# Designing a nanobody against a bacterial N-acetyltransferase

The target is an N-acetyltransferase from Tissierellia bacterium.

Target sequence: MKFVRGNYCIYVGYHESDNQAAIRYRDYKDGVKEVYDTVVKSQLSGQGIGKKLVAEMADLARDEGFKIYPTCPYAGKVMLGNPEYEDVLYLG

Starting nanobody, numbered sequentially along the chain: QVQLVESGGGLVQAGGSLRLSCAASGITLSDYIVAWYRQDPGKQRALVARIFTNGYTKYDDSVKGRFTISRDNAKNTVHLQMNSLKPEDTAVYYCNALLVPRRANYWGQGTQVTVSS

Co-folded model of the target and the binder:
């Protein structure tokens, strides 16, 4: 399974606008990106792809030096209260 | 309407204990990340302790081993047990409740803690 870093997203599939799974973010404030959407289409459900997208998003944040504001309910559930992600969290 | 009301502050001698309470109305605190912050005159609020919805807790290094944050979901309250108090713990303490997906962020009015030497 290949995760591709697109423009304001990380996705699995053909293109950033045509894919089976994606995590999407936007600029929120200086040094902070808001993760507002995490979608895994039913063809890929049950394979842990959502958790892997969040892990990839966290690695992007580490690589580029920003914090994640996880307002998407899925991303919030994976990241909040998880020590693995404390280094990249912005809580608001 | 949402309210957070802190209580349990006051004057205590060094080495003593206090138990702060944050009672909520208008929200169910078990759905919220809850934190205690402190504020010194002329400074920004600083995190003291936080409890996540899954029970994970985080403490400022200066209070580890002395302070404990806990939930009482039946009473819709969160507490800060403050033991081995020091004069440098003197501050106004605030309760904060945060629900990230809804960007809800509520603050109480604060409670004064004064620790005399």
């Amino acid at each position: 399974m290949k995760f591709v870093r697109g423009n304001y997203c990380i996705y699995v599939g053909y293109h950033e606008s045509d894919n089976q799974a994606a995590i999407r973010y936007r600029d929120y404030k200086d040094g902070v990106k808001e993760v507002y959407d995490t979608v895994v289409k039913s063809q890929l459900s049950g394979q842990g792809i959502g958790k892997k997208l969040v892990a990839e998003m966290a690695d992007l944040a580490r690589d580029e030096g920003f914090k994640i504001y996880p307002t998407c309910p899925y991303a919030g559930k994976v990241m909040l209260g998880n020590p693995e992600y404390e280094d990249v969290l912005y809580l608001g | 309407q949402v309210q957070l009301v802190e209580s349990g502050g006051g004057l205590v001698q060094a080495g003593g204990s206090l138990r702060l309470s944050c009672a909520a109305s208008g929200i169910t605190l078990s759905d919220y990340i809850v934190a205690w912050y402190r504020q010194d005159p002329g400074k920004q609020r600083a995190l003291v302790a936080r409890i996540f919805t899954n029970g994970y807790t985080k403490y400022d290094d200066s209070v580890k081993g002395r302070f404990t944050i806990s939930r009482d979901n039946a009473k819709n309250t969160v507490h800060l047990q403050m033991n081995s108090l020091k004069p440098e713990d003197t501050a106004v303490y605030y309760c904060n409740a945060l629900l990230v997906p809804r960007r809800a962020n509520y603050w109480g009015q604060g409670t004064q803690v004064t620790v005399s030497s």

Every structure and every effect on binding described here is computed, and none is measured in a laboratory.

## The CDR2 loop

Is the Y56N variant worth pursuing for binding?

No, it is predicted to bind far worse than the parent sequence, the best design so far. The binder's Y56 lies against target G81, P83 and E86 and hydrogen-bonds to E86. Asparagine still touches G81 and bonds to its backbone, but seems too short to reach the helical residues P83 and E86. Binder V100 also loses contact with target P70.

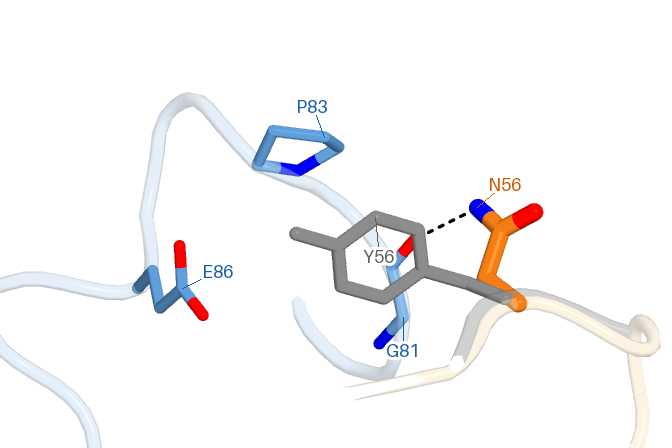
Y56N beside target G81, P83 and E86, with the old side chain in gray, the new one in orange and target residues in blue. These views use one predicted model apiece and draw its polar contacts as dashes; the text goes by what most predictions agree on, which may be fewer bonds.

If R50K were made, would you call the result a stronger or weaker binder?

Much weaker, by prediction. Binder R50 rests on L91, in a target loop, and with lysine the complex has no reliable placement. Both side chains are positive, so charge alone appears insufficient. Arginine's broad, flat end may cover the leucine better.

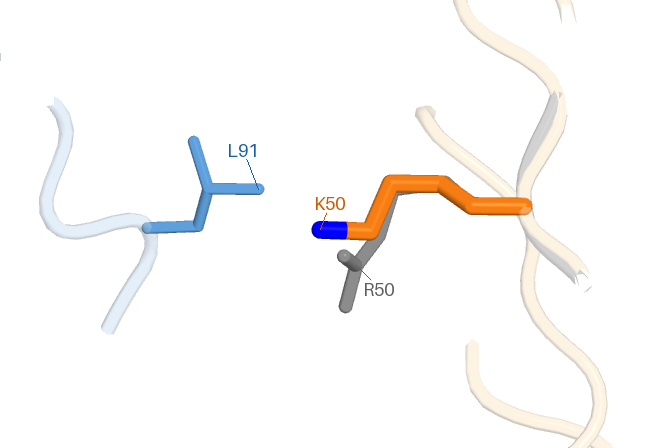
R50K near target L91, with the variant laid onto the earlier design's pose.

Would N54R make a stronger or a weaker candidate?

A far weaker one, the prediction suggests. Binder N54 sits against target G81 and hydrogen-bonds to its backbone, while the arginine variant finds no dependable binding position. Glycine leaves its backbone exposed to close approach, which plausibly suits a short amide better than a long, charged chain.

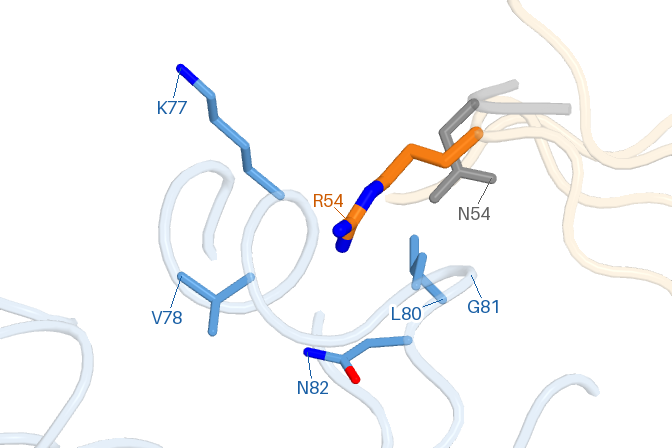
N54R with target K77, V78, L80, G81 and N82.

Should you worry about what Y56L does to binding?

Yes, binding is predicted to worsen greatly. Leucine is hydrophobic, but it lacks the ring that tyrosine lays against target G81 and P83 and the hydroxyl that bonds to E86. The modelled placement becomes uncertain, suggesting that a greasy side chain is not enough.

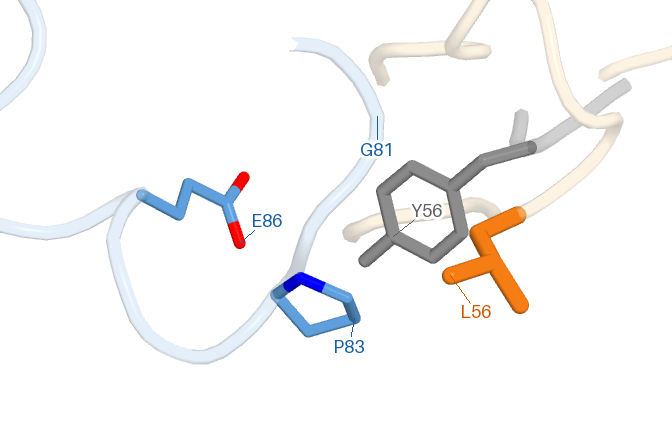
Y56L with target G81, P83 and E86.

Does N54D push the binder's affinity up or down?

Far down, in the prediction, and no convincing complex emerges. Aspartate is nearly the same shape as asparagine, but it is negative and cannot ordinarily donate a hydrogen bond. If binder N54 donates to the backbone oxygen of target G81, that would explain why such a close mimic fares poorly.

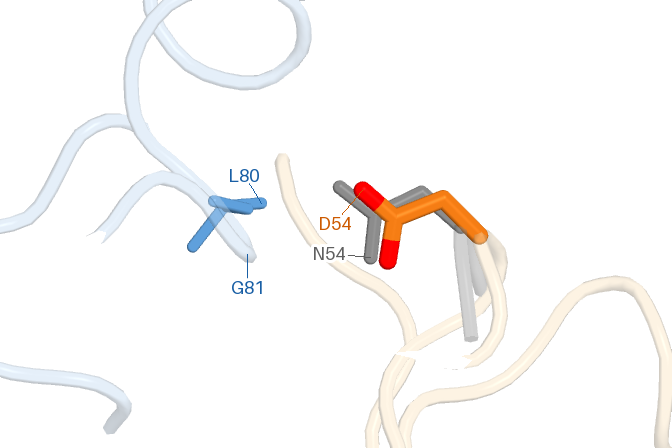
N54D near target L80 and G81, with the variant laid onto the earlier design's pose.

Is F52L worth pursuing for binding?

No, predicted binding is much poorer. The binder's F52 spans target L80, G81 and L91, linking two stretches of loop. With leucine, the binding arrangement is unresolved. The smaller, branched side chain probably cannot cover this patch as a flat ring does.

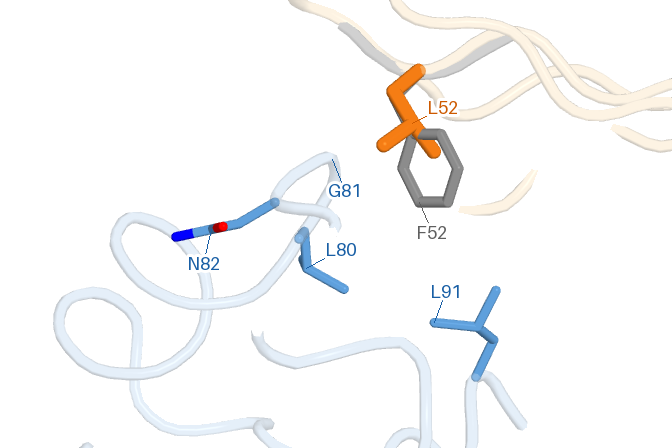
F52L near target L80, G81, N82 and L91, with the variant laid onto the earlier design's pose.

With Y56I, would you expect a stronger or weaker binder?

A much weaker one is predicted. Tyrosine's contacts with target G81, P83 and E86 give way to a complex too uncertain to interpret. Like leucine, isoleucine has neither ring nor hydroxyl, and moving the branch point does not appear to compensate.

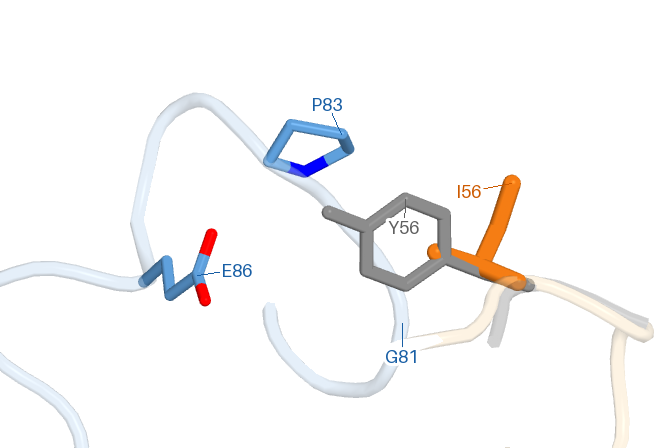
Y56I with target G81, P83 and E86.

## The CDR3 loop

Would R103G be a stronger or a weaker candidate for binding the target?

Weaker, according to the prediction. Binder R103 faces opposite charges on the target's strands, forming a salt bridge with E34 while lying close to the positive R26. Glycine removes both the attraction and the repulsion and makes no lasting contact. Binder P101 gains a contact with target T71, but binder I33 and V100 lose target L80 and P70, respectively. The salt bridge may outweigh the repulsion, though glycine could also loosen the loop.

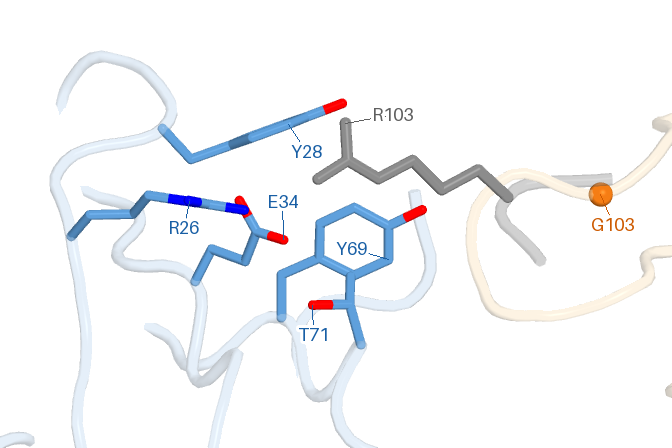
R103G with target R26, Y28, E34, Y69 and T71.

Should you worry about what R102L does to binding?

No, it is predicted to enhance binding. Neither arginine nor leucine at this CDR3 position touches the target consistently, so the contacts do not explain the gain. An effect on loop shape or local charge is possible. R102L joins the parent sequence and is present in the trials that follow.

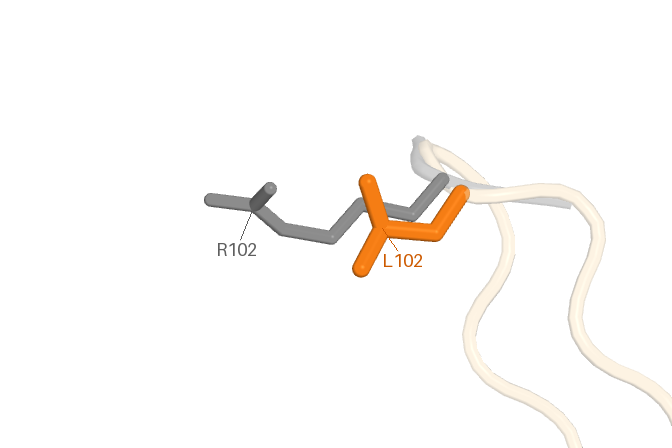
R102L, with no target residue close enough to be drawn.

## CDR2 and the surface around target G81

Does N54L move affinity up or down?

Sharply down, as modelled. Leucine is close to asparagine in size, but its side chain cannot hydrogen-bond to the backbone of target G81, and the variant has no trustworthy placement. Together with N54D, this suggests that the amide's chemistry matters as well as its size.

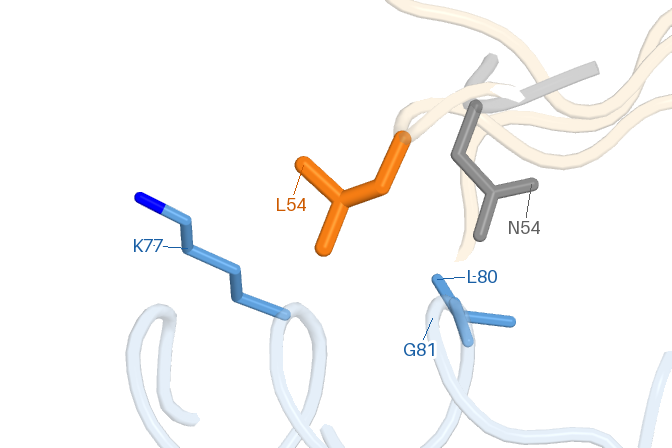
N54L with target K77, L80 and G81.

Is the N54K variant worth pursuing?

No, it is expected to bind far worse. Lysine hydrogen-bonds to the backbone of target K77 and L80, but gives up asparagine's bond and close fit to G81. New hydrogen bonds need not make a better design, and the particular fit of a short amide against G81 seems to matter more.

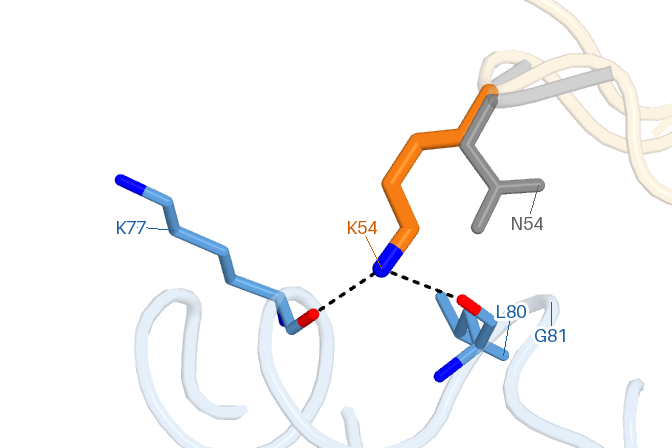
N54K with target K77, L80 and G81.

If F52M were made, would the binder be stronger or weaker?

Much weaker, the prediction says. Methionine keeps phenylalanine's contacts with target L80 and G81 but misses L91. Nearby, binder V100 picks up L91, and binder K58 meets target E86 while binder Y56 stops resting against it. These rearrangements do not make up the loss, perhaps because a flexible chain supports its neighbors less well than a rigid ring.

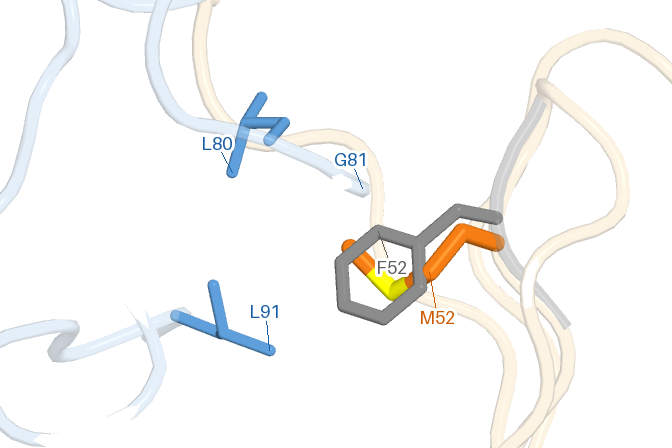
F52M with target L80, G81 and L91.

Would Y56N make a stronger or a weaker candidate now that the parent sequence carries R102L?

Weaker, by prediction, though the drop is less severe than before. Asparagine again bonds to the backbone of target G81 and forfeits tyrosine's contacts with P83 and E86. This time binder N54 also loses its close fit against G81. In both backgrounds, a backbone bond seems a poor trade for tyrosine's reach.

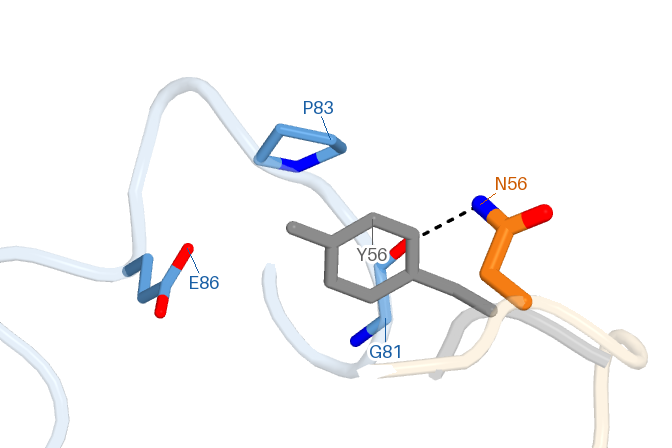
Y56N in the R102L background, with target G81, P83 and E86.

Is there cause to worry about binding with Y56G?

Yes, a large loss is predicted, with no settled position on the target. Glycine removes the entire side chain that meets target G81, P83 and E86, and it may make CDR2 more flexible. The result agrees with the other replacements in pointing to a need for both ring and hydroxyl.

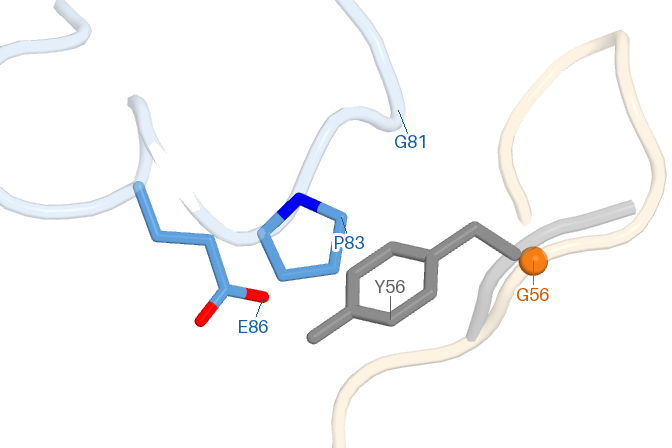
Y56G near target G81, P83 and E86, with the variant laid onto the earlier design's pose.

## The hydrophobic patch and the adjoining CDR3 residues

Does L98F push affinity up or down?

Far down, as computed. Binder L98, in CDR3, touches target L91. Phenylalanine keeps that contact and adds target Y69, while binder V100 gains a backbone hydrogen bond to Y69 and binder K58 reaches target E86. These additions do not explain the decline. The larger ring may strain the fit, a reminder that more contact is not always better.

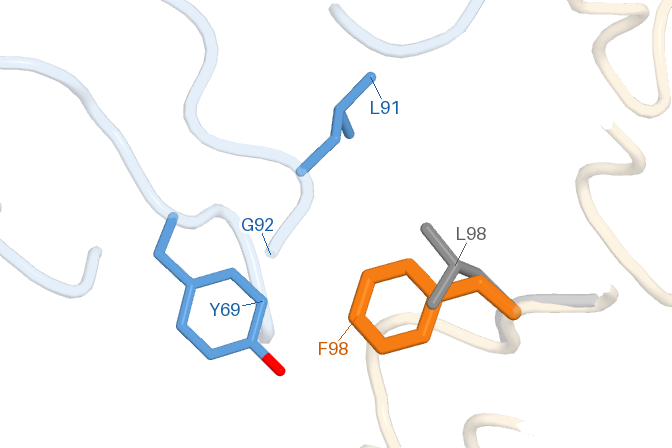
L98F with target Y69, L91 and G92.

Is F52N worth pursuing for binding?

No, predicted binding falls steeply, and the complex cannot be placed with any assurance. A small polar amide replaces the ring that covers target L80, G81 and L91. Since leucine and methionine also fare badly, the position appears to need aromatic shape as well as hydrophobicity.

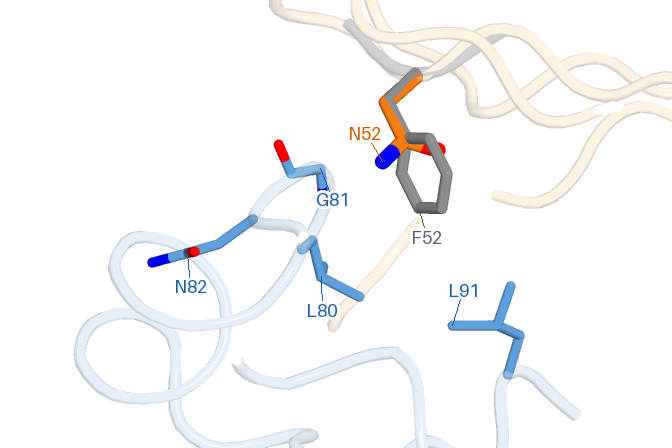
F52N near target L80, G81, N82 and L91, with the variant laid onto the earlier design's pose.

If P101S were made, would you call the result a stronger or weaker binder?

Stronger, by prediction. In the parent sequence, P101 of CDR3 only grazes target T71, and serine brushes both T71 and P73. Such faint contacts hardly account for the gain. Removing proline's backbone constraint may let the loop settle more comfortably. P101S is carried forward.

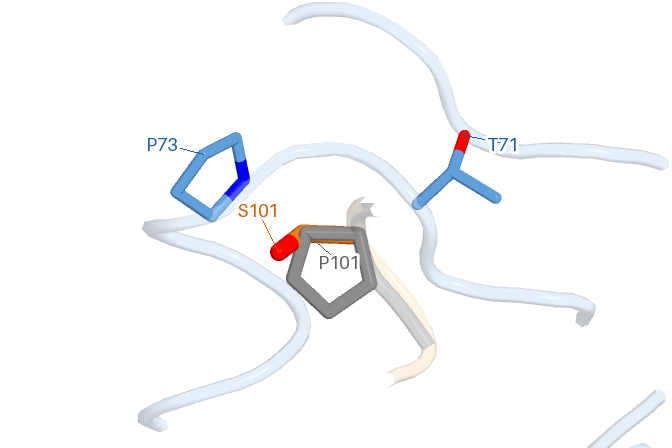
P101S with target T71 and P73.

## The whole interface

The best design carries P101S+R102L. It is predicted to bind far better than the starting nanobody, and its interface is modelled with confidence.

Final sequence: QVQLVESGGGLVQAGGSLRLSCAASGITLSDYIVAWYRQDPGKQRALVARIFTNGYTKYDDSVKGRFTISRDNAKNTVHLQMNSLKPEDTAVYYCNALLVSLRANYWGQGTQVTVSS

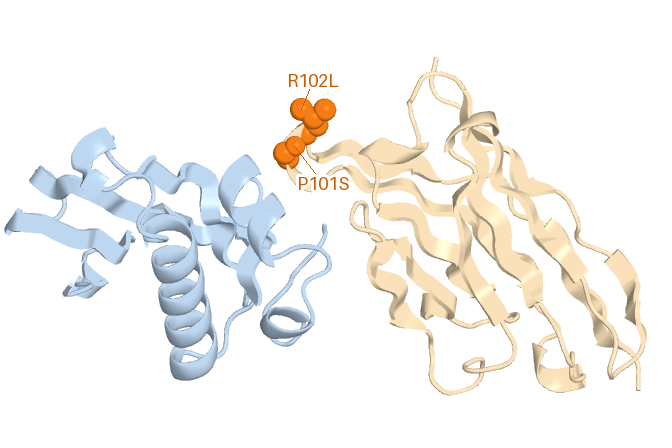
The whole final complex, with the target in pale blue, the binder in pale orange and the side chains that differ from the start as orange spheres.

The predictions favor keeping CDR2 intact. Binder position 52 prefers an aromatic ring over target L80 and G81, position 54 a short, neutral amide that bonds to the G81 backbone, and position 56 a tyrosine that lies along P83 and bonds to E86. Position 50 prefers arginine to lysine against target L91.

In CDR3, they favor leucine over phenylalanine at position 98, also against target L91, and arginine over glycine at 103, where it pairs with target E34 and touches T71 despite the nearby R26. In the final model, binder V100 covers target Y69, P70, T71, L80 and L91, binder I33 of CDR1 rests on L80, and binder K58 forms a salt bridge with E86. These three binder positions are not varied, so their preferences remain untested.

The predictions argue against replacing the CDR2 rings with nonaromatic side chains, putting a charged or greasy residue at 54, adding bulk at 98 or removing the side chain at 103. They favor keeping those anchors and making changes where the binder has little contact with the target, as with serine at 101 and leucine at 102.